Side-chain replacements in an antibody against a DUF1828 protein

The target was a DUF1828 domain-containing protein from Ligilactobacillus salivarius: MDRPLQNINDIDESKIIEVYDNLLWYKLPLDNGWTSYTLRAVDCMHDNVEIYNKDNVYSDDGYTLGVNFSHIPSERYDELRPIVKWYGCKIEDDGEVVLNTNKMRFGNPLLNMTLALSTIENYFEFSGKKGDYPYK

The starting antibody Fv, its residues marked HC (heavy) or LC (light) and numbered sequentially along each chain, was: VH: EVQLQQSGPVLVKPGASVKISCKASGYNFTEFSMHWVRQSNGKSLEWIGRILTEFGVSSYKHNFKDKASLTVDKSSSTAYMELHSLTSEDSAVYYCARRDLTYWGQGTTLTVSS VL: QAVVTQESALTTSPGETVTLTCRSSTGAVTNKHYVNWVQEKPDHLFTGLIAGINNRLPGVPARFSGSLIGDKAALTITGAQTEDEAIYFCALHFRMIWVFGGGTKLTVL

Backbone model:
């Protein structure tokens, strides 16, 4: 059977240090009404992941599909839409990946978006051409 | 066929506001953000801003953030740009364009004169 | 705030190769700058050519290619034709904003 959850009052808070600091490197309010979040996570180009937020919306500004994967035709985006939807993300036909917190069940939106973007990168690196390698 | 149809030319006095429309057809409106661009003096292009059409969330170039307001009506597949506090320096041709910049509206000429 | 600079005018002849460049005042143009190229023909006819630095849009002739050359984005027309006489704009996309260059008038004589 499942283990009983520990009582929250039994948690030694001195052992909880900087977990969320390991995800976020810094944030920068932009003068266009968005906030840029630079994460410690690194993309396939060895750059820190950048995610942008305004209101309930998070966006990668189209960089993931527009940088190393701009050669992937938009009809292939449907291969990933069910998977990224688990993280609350939508792949638009123009290649922008967006997350609306109103459509996310639980979790950290920056982490969920990072997982969705990493999934997209790994998928197309592995199978960037149709028929290269079946992943079954 | 992808088509972006803009509202007709506008003549207004300084200090007025105007609302320019851009009706999209031939593609899924909420799958592409809509950009707004103006052309002044017959040559230079200035990016004004863009709107995520599904969520109605916009980005503006800094010098336009108090000049322009972008909205959408998803039910009619129409994007709008409202321009505020117009001066003669705002006289230009205004375009909507899909994010990939492949498809542009025909342009809306705005003339601001006393 | 970024200023994007293009050659104001270039002249070429049919069959020649010409390269237009696009430079940013804030530093090198890299593949982090989503770079688009747009053609303007008479009567304000705008047509997208290149998206994402080198991705040719549907219906664009193969003589058009995009690249990065050093610190700049470039549009190369290999074997220019008289119908390529137009104004060409680059647009740089970075951190949720786009900045257009001043445009290059290409004359084909």
């Amino acid at each position: 059977m499942d283990r009983p959850l520990q009582n929250i009052n039994d948690i030694d808070e001195s052992k909880i240090i900087e977990v969320y600091d390991n995800l976020l490197w810094y944030k920068l309010p932009l003068d266009n009404g968005w906030t840029s979040y630079t994460l410690r996570a690194v993309d396939c180009m060895h750059d820190n992941v950048e995610i942008y937020n305004k209101d309930n919306v998070y966006s990668d500004d189209g960089y993931t599909l527009g940088v190393n994967f701009s050669h992937i035709p938009s009809e292939r985006y449907d291969e990933l839409r069910p998977i990224v939807k688990w993280y609350g993300c939508k792949i638009e036909d123009d290649g922008e990946v967006v997350l609306n917190t109103n459509k996310m069940r639980f979790g950290n939106p920056l982490l969920n978006m990072t997982l969705a973007l990493s999934t997209i990168e790994n998928y197309f690196e592995f199978s960037g051409k149709k028929g290269d390698y079946p992943y079954k | 066929e992808v088509q972006l149809q803009q509202s007709g030319p506008v003549l207004v006095k300084p200090g007025a506001s105007v609302k320019i429309s851009c009706k999209a057809s031939g593609y899924n409106f909420t799958e592409f953000s809509m950009h707004w661009v103006r052309q002044s003096n017959g040559k230079s292009l200035e990016w004004i801003g863009r709107i995520l059409t599904e969520f109605g969330v916009s980005s503006y170039k800094h010098n336009f953030k108090d000049k322009a307001s972008l909205t959408v009506d998803k039910s009619s597949s129409t994007a709008y740009m409202e321009l505020h506090s117009l001066t003669s320096e705002d006289s230009a041709v205004y375009y909507c364009a899909r994010r990939d910049l492949t498809y542009w509206g025909q342009g809306t000429t705005l003339t601001v004169s006393s | 705030q970024a200023v994007v600079t293009q050659e104001s005018a270039l002249t070429t002849s049919p069959g020649e190769t010409v390269t237009l460049t696009c430079r940013s005042s804030t530093g090198a143009v890299t593949n982090k700058h989503y770079v688009n190229w747009v053609q303007e023909k008479p009567d304000h006819l705008f047509t997208g050519l290149i998206a994402g630095i080198n991705n040719r849009l549907p219906g664009v002739p193969a003589r058009f290619s995009g690249s990065l050359i050093g610190d700049k984005a470039a549009l190369t027309i290999t074997g220019a034709q008289t119908e390529d006489e137009a104004i060409y704009f680059c647009a740089l996309h970075f951190r949720m904003i786009w900045v257009f260059g001043g445009g290059t008038k290409l004359t084909v004589l």

All structures and effects came from computation, and none was measured by experiment.

The first step was LC F94W + M96I. For this variant, binding to the target probably deteriorated sharply. LC Met96 had rested against the target's Trp34, Tyr52 and Asp61, while LC Phe94 had no steady contact. The variant could not be placed reliably, so the blame could not be assigned.

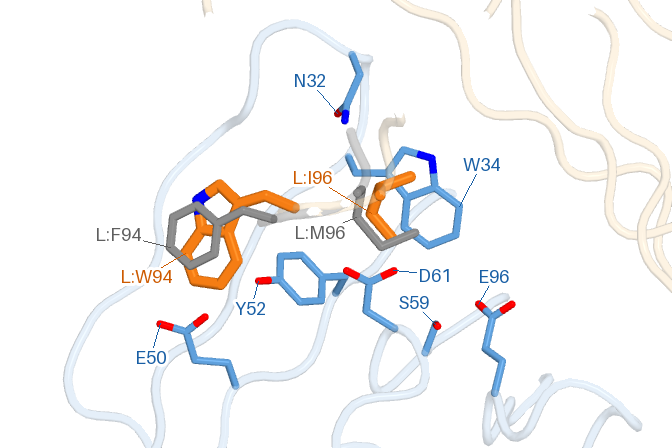
LC F94W + M96I near target Trp34, Tyr52 and Asp61, with old side chains gray, new ones orange and target residues blue. These views use one predicted model apiece and draw its polar contacts as dashes; the discussion ignores those that don't recur across predictions.

Relative to the working design, still the starting antibody, HC S33N + LC N55S weakened the predicted association. HC Asn33 added a hydrogen bond to target Glu96, and LC Ser55 bonded to target Ser70, but HC Leu52 lost target Val98. The new polar contacts may not have repaid that lost packing.

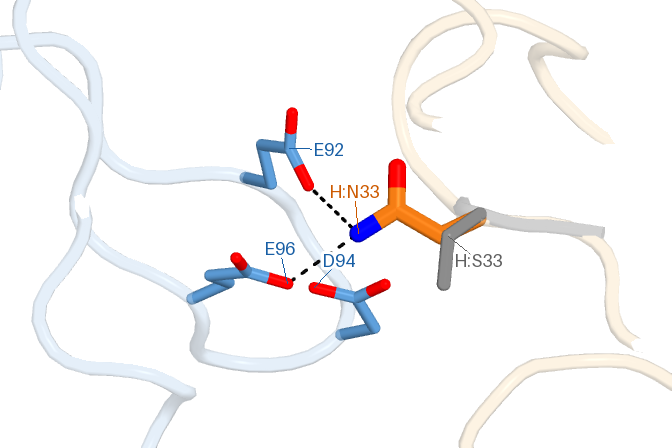
HC S33N beside target Glu92, Asp94 and Glu96.

The computed outcome of HC F55I + S59A was a large loss. The HC Phe55 ring had covered target Val57, Val98 and Asn100, and HC Ser59 had hydrogen-bonded to target Trp34. Removing either ring or hydroxyl could have mattered, but no trustworthy structure emerged.

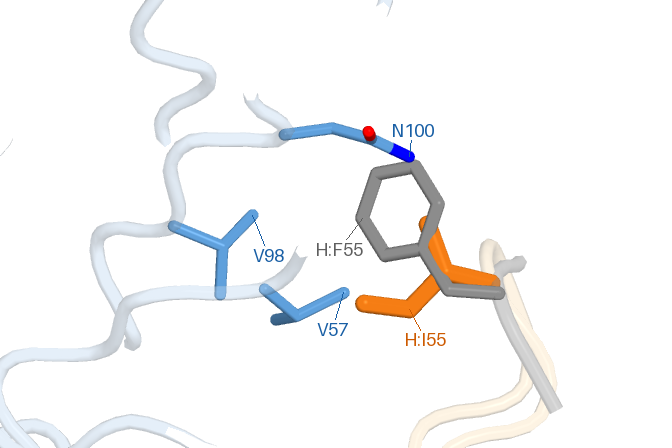
HC F55I, laid onto the earlier pose, with target Val57, Val98 and Asn100.

Benchmarked against the working design, HC R50Y + HC S59D + LC R95Y ranked far lower for predicted binding. The arginines had formed salt bridges with target Asp61, Glu96 and Glu50. The new pose was uncertain, but removing positive charges and adding a negative one plausibly suited this acidic surface poorly.

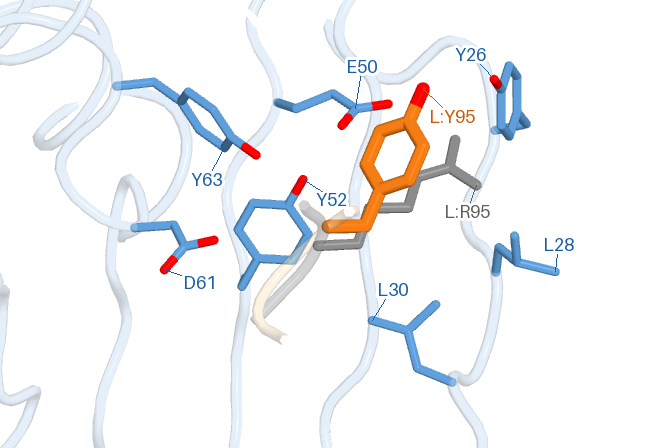
LC R95Y, laid onto the earlier pose, with target Leu30, Glu50 and Tyr52.

For LC R95H alone, binding probably persisted about unchanged. Histidine gave up the salt bridge to target Glu50, but still lay against Leu30 and Tyr52, kept the backbone bond to Asn32 and added a hydrogen bond to Tyr52. That salt bridge therefore seemed replaceable, though the working design kept arginine.

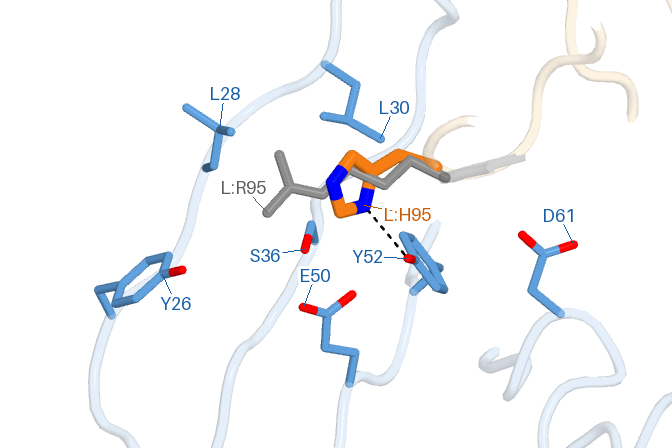
LC R95H among target Leu30, Glu50 and Tyr52.

Relative to the working design, LC Y34M strengthened the modelled association. Tyrosine had leaned only on target Gly66, whereas methionine reached Gly62, Tyr63 and Val67 as well. A flexible, nonpolar chain apparently followed this largely helical surface better than a rigid ring. The replacement was carried forward.

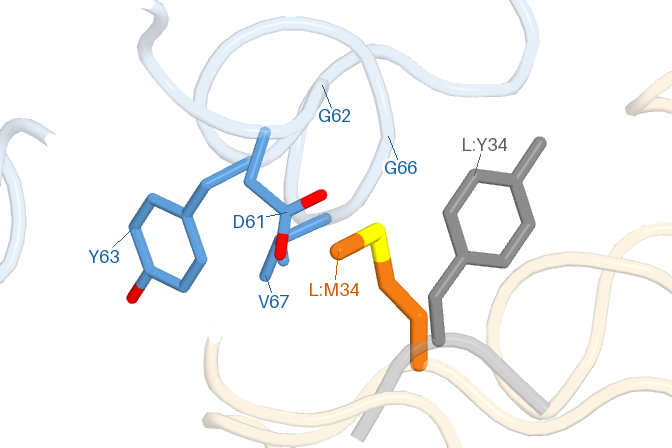
LC Y34M against target Gly62, Tyr63, Gly66 and Val67.

The predicted outcome of HC E31H was a severe loss. Glutamate had formed salt bridges with target Arg81 and Lys90 and backbone hydrogen bonds with Asp93 and Asp94. Histidine retained only the backbone pairing with Asp93, and HC Ser33, HC Leu52 and HC Arg99 also shed contacts. The glutamate thus appeared to steady a wider network.

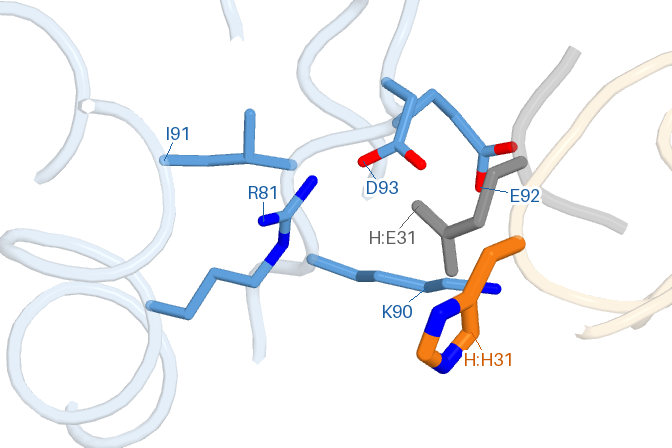
HC E31H near target Arg81, Lys90 and Asp93.

Set against the working design, LC M34H + M96F ranked much lower for computed binding. LC His34 lost target Tyr63 and Gly66, while LC Phe96 kept methionine's partners and added target Ser59. Poorer helix coverage or an awkwardly rigid ring might have contributed, but the contacts hardly explained so large a drop.

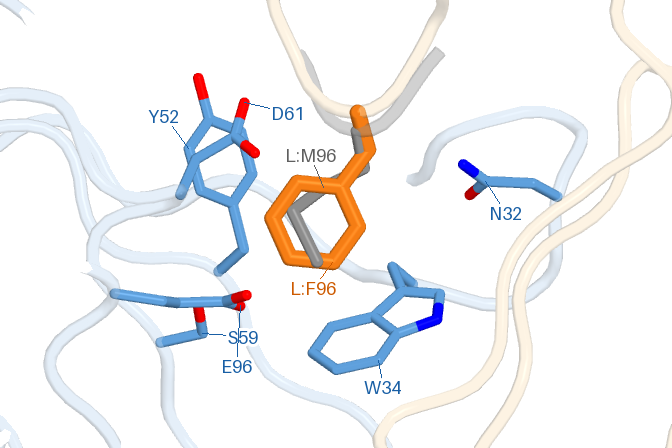
LC M96F beside target Trp34, Tyr52, Ser59 and Asp61.

For HC E31Q + HC F55Y + LC R95H, binding probably stayed much the same, and the variant was not kept. HC Gln31 hydrogen-bonded to target Arg81 and preserved the backbone pairing with Asp93 and Asp94. HC Tyr55 covered the same patch as phenylalanine, and LC His95 again bonded to target Tyr52. Reach and hydrogen bonding may thus have mattered more than charge at HC position 31.

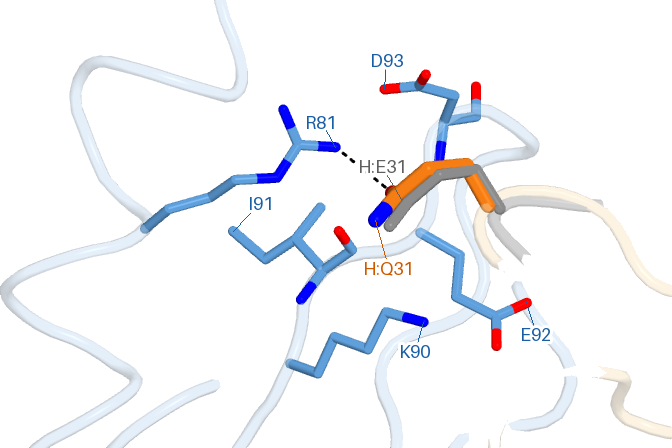
HC E31Q with target Arg81, Lys90 and Asp93.

Compared with the working design, HC R50K + LC N31K strengthened the predicted association. HC Lys50 formed a salt bridge with target Asp61, where arginine had paired with Glu96. LC Lys31 settled onto target Val67, which asparagine had only grazed, presumably helped by its longer chain. Both replacements were kept, their separate contributions unknown.

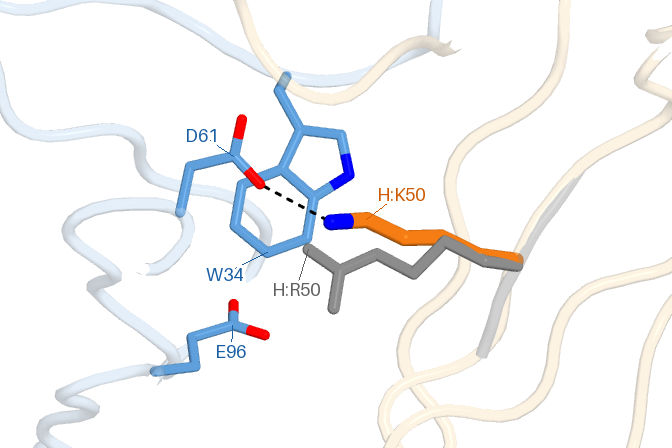
HC R50K near target Trp34, Asp61 and Glu96.

The modelled outcome of HC E31D + E54D + V57T was a loss. HC Asp31 held target Lys90 but lost Arg81 and the backbone bond to Asp94. HC Asp54 kept its salt bridge to target Lys90 without the packing, and HC Thr57 retained valine's partners. The shorter acids seemed to offer the charge without the reach.

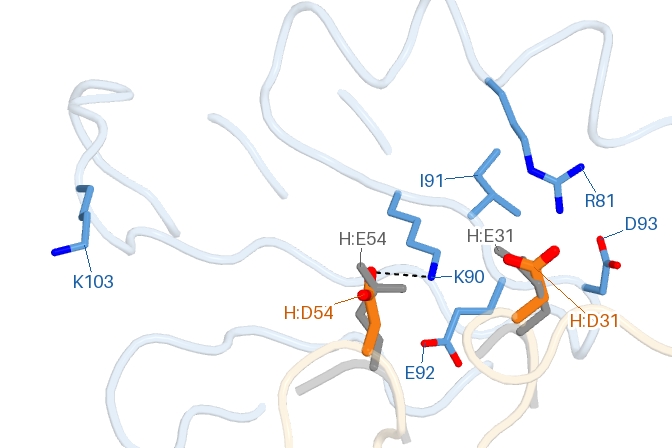
HC E31D + E54D with target Arg81, Lys90, Asp93 and Lys103.

Benchmarked against the working design, HC F55L + LC M34Q + LC R95I ranked far lower for expected binding. HC Leu55 lost target Val98, LC Gln34 lost target Tyr63, and LC Ile95 held only target Tyr52. Even the unchanged HC Glu31 lost its salt bridges, suggesting that the disturbance spread across the interface.

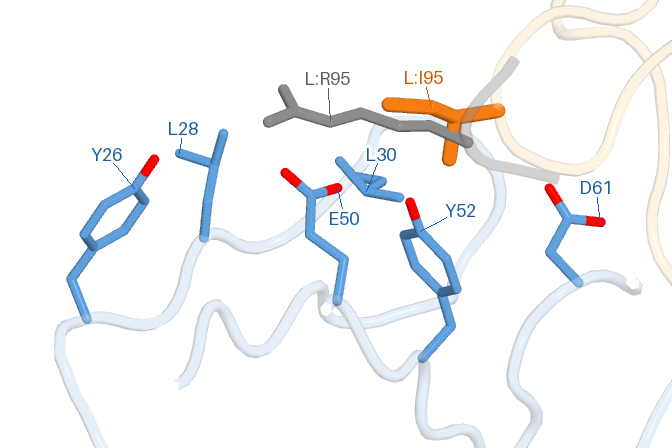
LC R95I beside target Leu30, Glu50 and Tyr52.

For HC F32Y + HC S33R + LC R95L, binding probably deteriorated greatly. HC Phe32 and HC Ser33 had sat against the target loop carrying Asp93 and Asp94, where arginine may have been too bulky. LC Leu95 also lacked a polar side chain for target Glu50 or Tyr52. Without a dependable pose, these remained guesses.

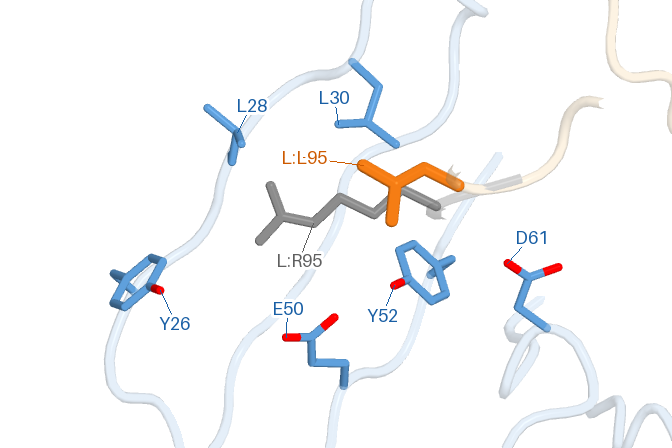
LC R95L near target Leu30, Glu50 and Tyr52.

Relative to the working design, HC E31D + HC S59Y + LC G52H greatly weakened the computed association. HC Tyr59 gained a hydrogen bond to target Glu96, and LC His52 gained one to the backbone of target Gly66. However, HC Asp31 merely brushed the target, and its neighbors let go of target Asp94. The additions apparently could not replace that network.

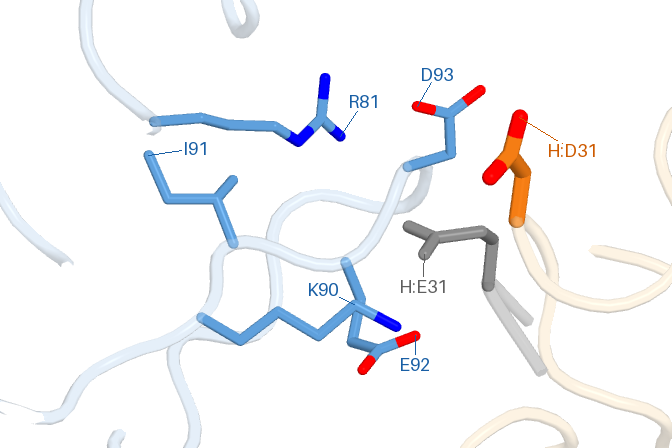
HC E31D with target Arg81, Lys90, Glu92 and Asp93.

The predicted outcome of HC L52V + F55M + S59I was a steep loss. The shorter HC Val52 scarcely reached the target, HC Met55 missed target Val98, and HC Ile59 touched target Asn32 without serine's hydrogen bond. HC Glu31 lost its salt bridges while its neighbors picked up target Glu92, as though their loop had slipped.

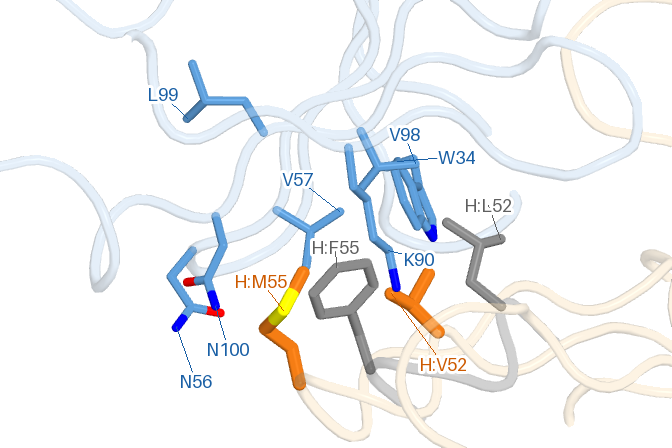
HC L52V + F55M among target Trp34, Val57, Val98 and Asn100.

Set against the working design, HC S58T + LC K32R + LC N54S ranked higher for predicted binding. HC Thr58 added a side-chain hydrogen bond to target Lys54. LC Arg32 left target Asp47, bonded to the Asn48 backbone and lay against Glu50 and Tyr63, while LC Ser54 made no lasting contact. The new hydrogen bonds plausibly helped, although this step isolated no replacement. All three were kept.

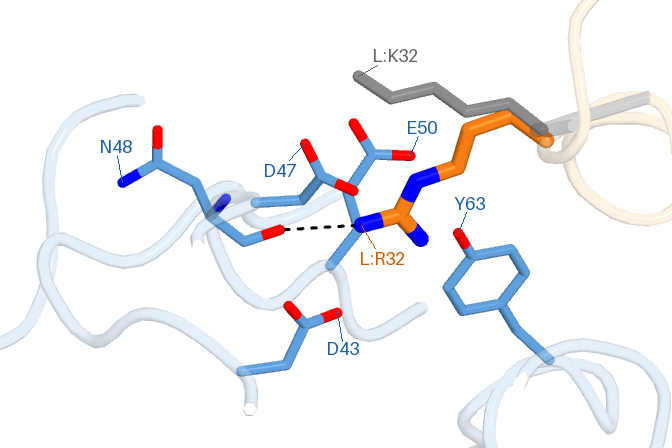
LC K32R, with the old binder laid onto the new pose, near target Asp47, Asn48, Glu50 and Tyr63.

The best design combined HC R50K + S58T with LC N31K + K32R + Y34M + N54S, and was predicted to bind far better than the start: VH: EVQLQQSGPVLVKPGASVKISCKASGYNFTEFSMHWVRQSNGKSLEWIGKILTEFGVTSYKHNFKDKASLTVDKSSSTAYMELHSLTSEDSAVYYCARRDLTYWGQGTTLTVSS VL: QAVVTQESALTTSPGETVTLTCRSSTGAVTKRHMVNWVQEKPDHLFTGLIAGISNRLPGVPARFSGSLIGDKAALTITGAQTEDEAIYFCALHFRMIWVFGGGTKLTVL

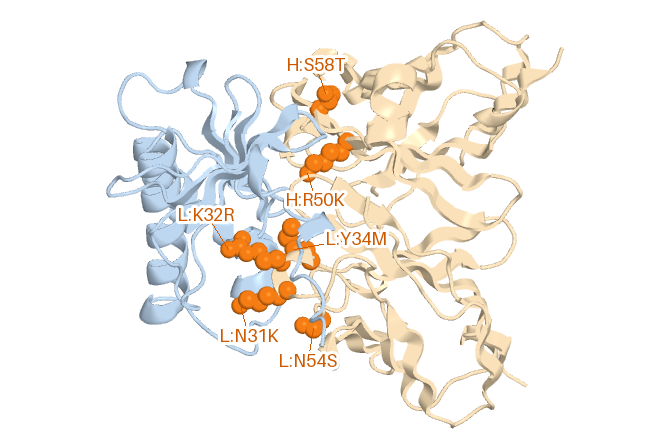
The whole final complex, target pale blue and binder pale orange, with side chains that differ from the start as orange spheres.

So what did this target want? On the heavy chain, the predictions favored a long polar residue at HC 31, glutamate or perhaps glutamine, reaching target Arg81 while its backbone paired with Asp93 and Asp94. They also favored designs with an aromatic ring at HC 55 over target Val57 and Val98, a positive charge at HC 50, and small hydroxyl side chains at HC 58 and 59.

On the light chain, they favored methionine at LC 34 against target Tyr63 and Val67, and designs retaining LC Met96 against target Trp34 and Tyr52. Long basic residues appeared to suit LC 31 and 32, and either arginine or histidine served at LC 95. They argued against histidine or aspartate at HC 31, and against combinations that removed the HC 55 ring or stripped several positive charges facing the target's acids.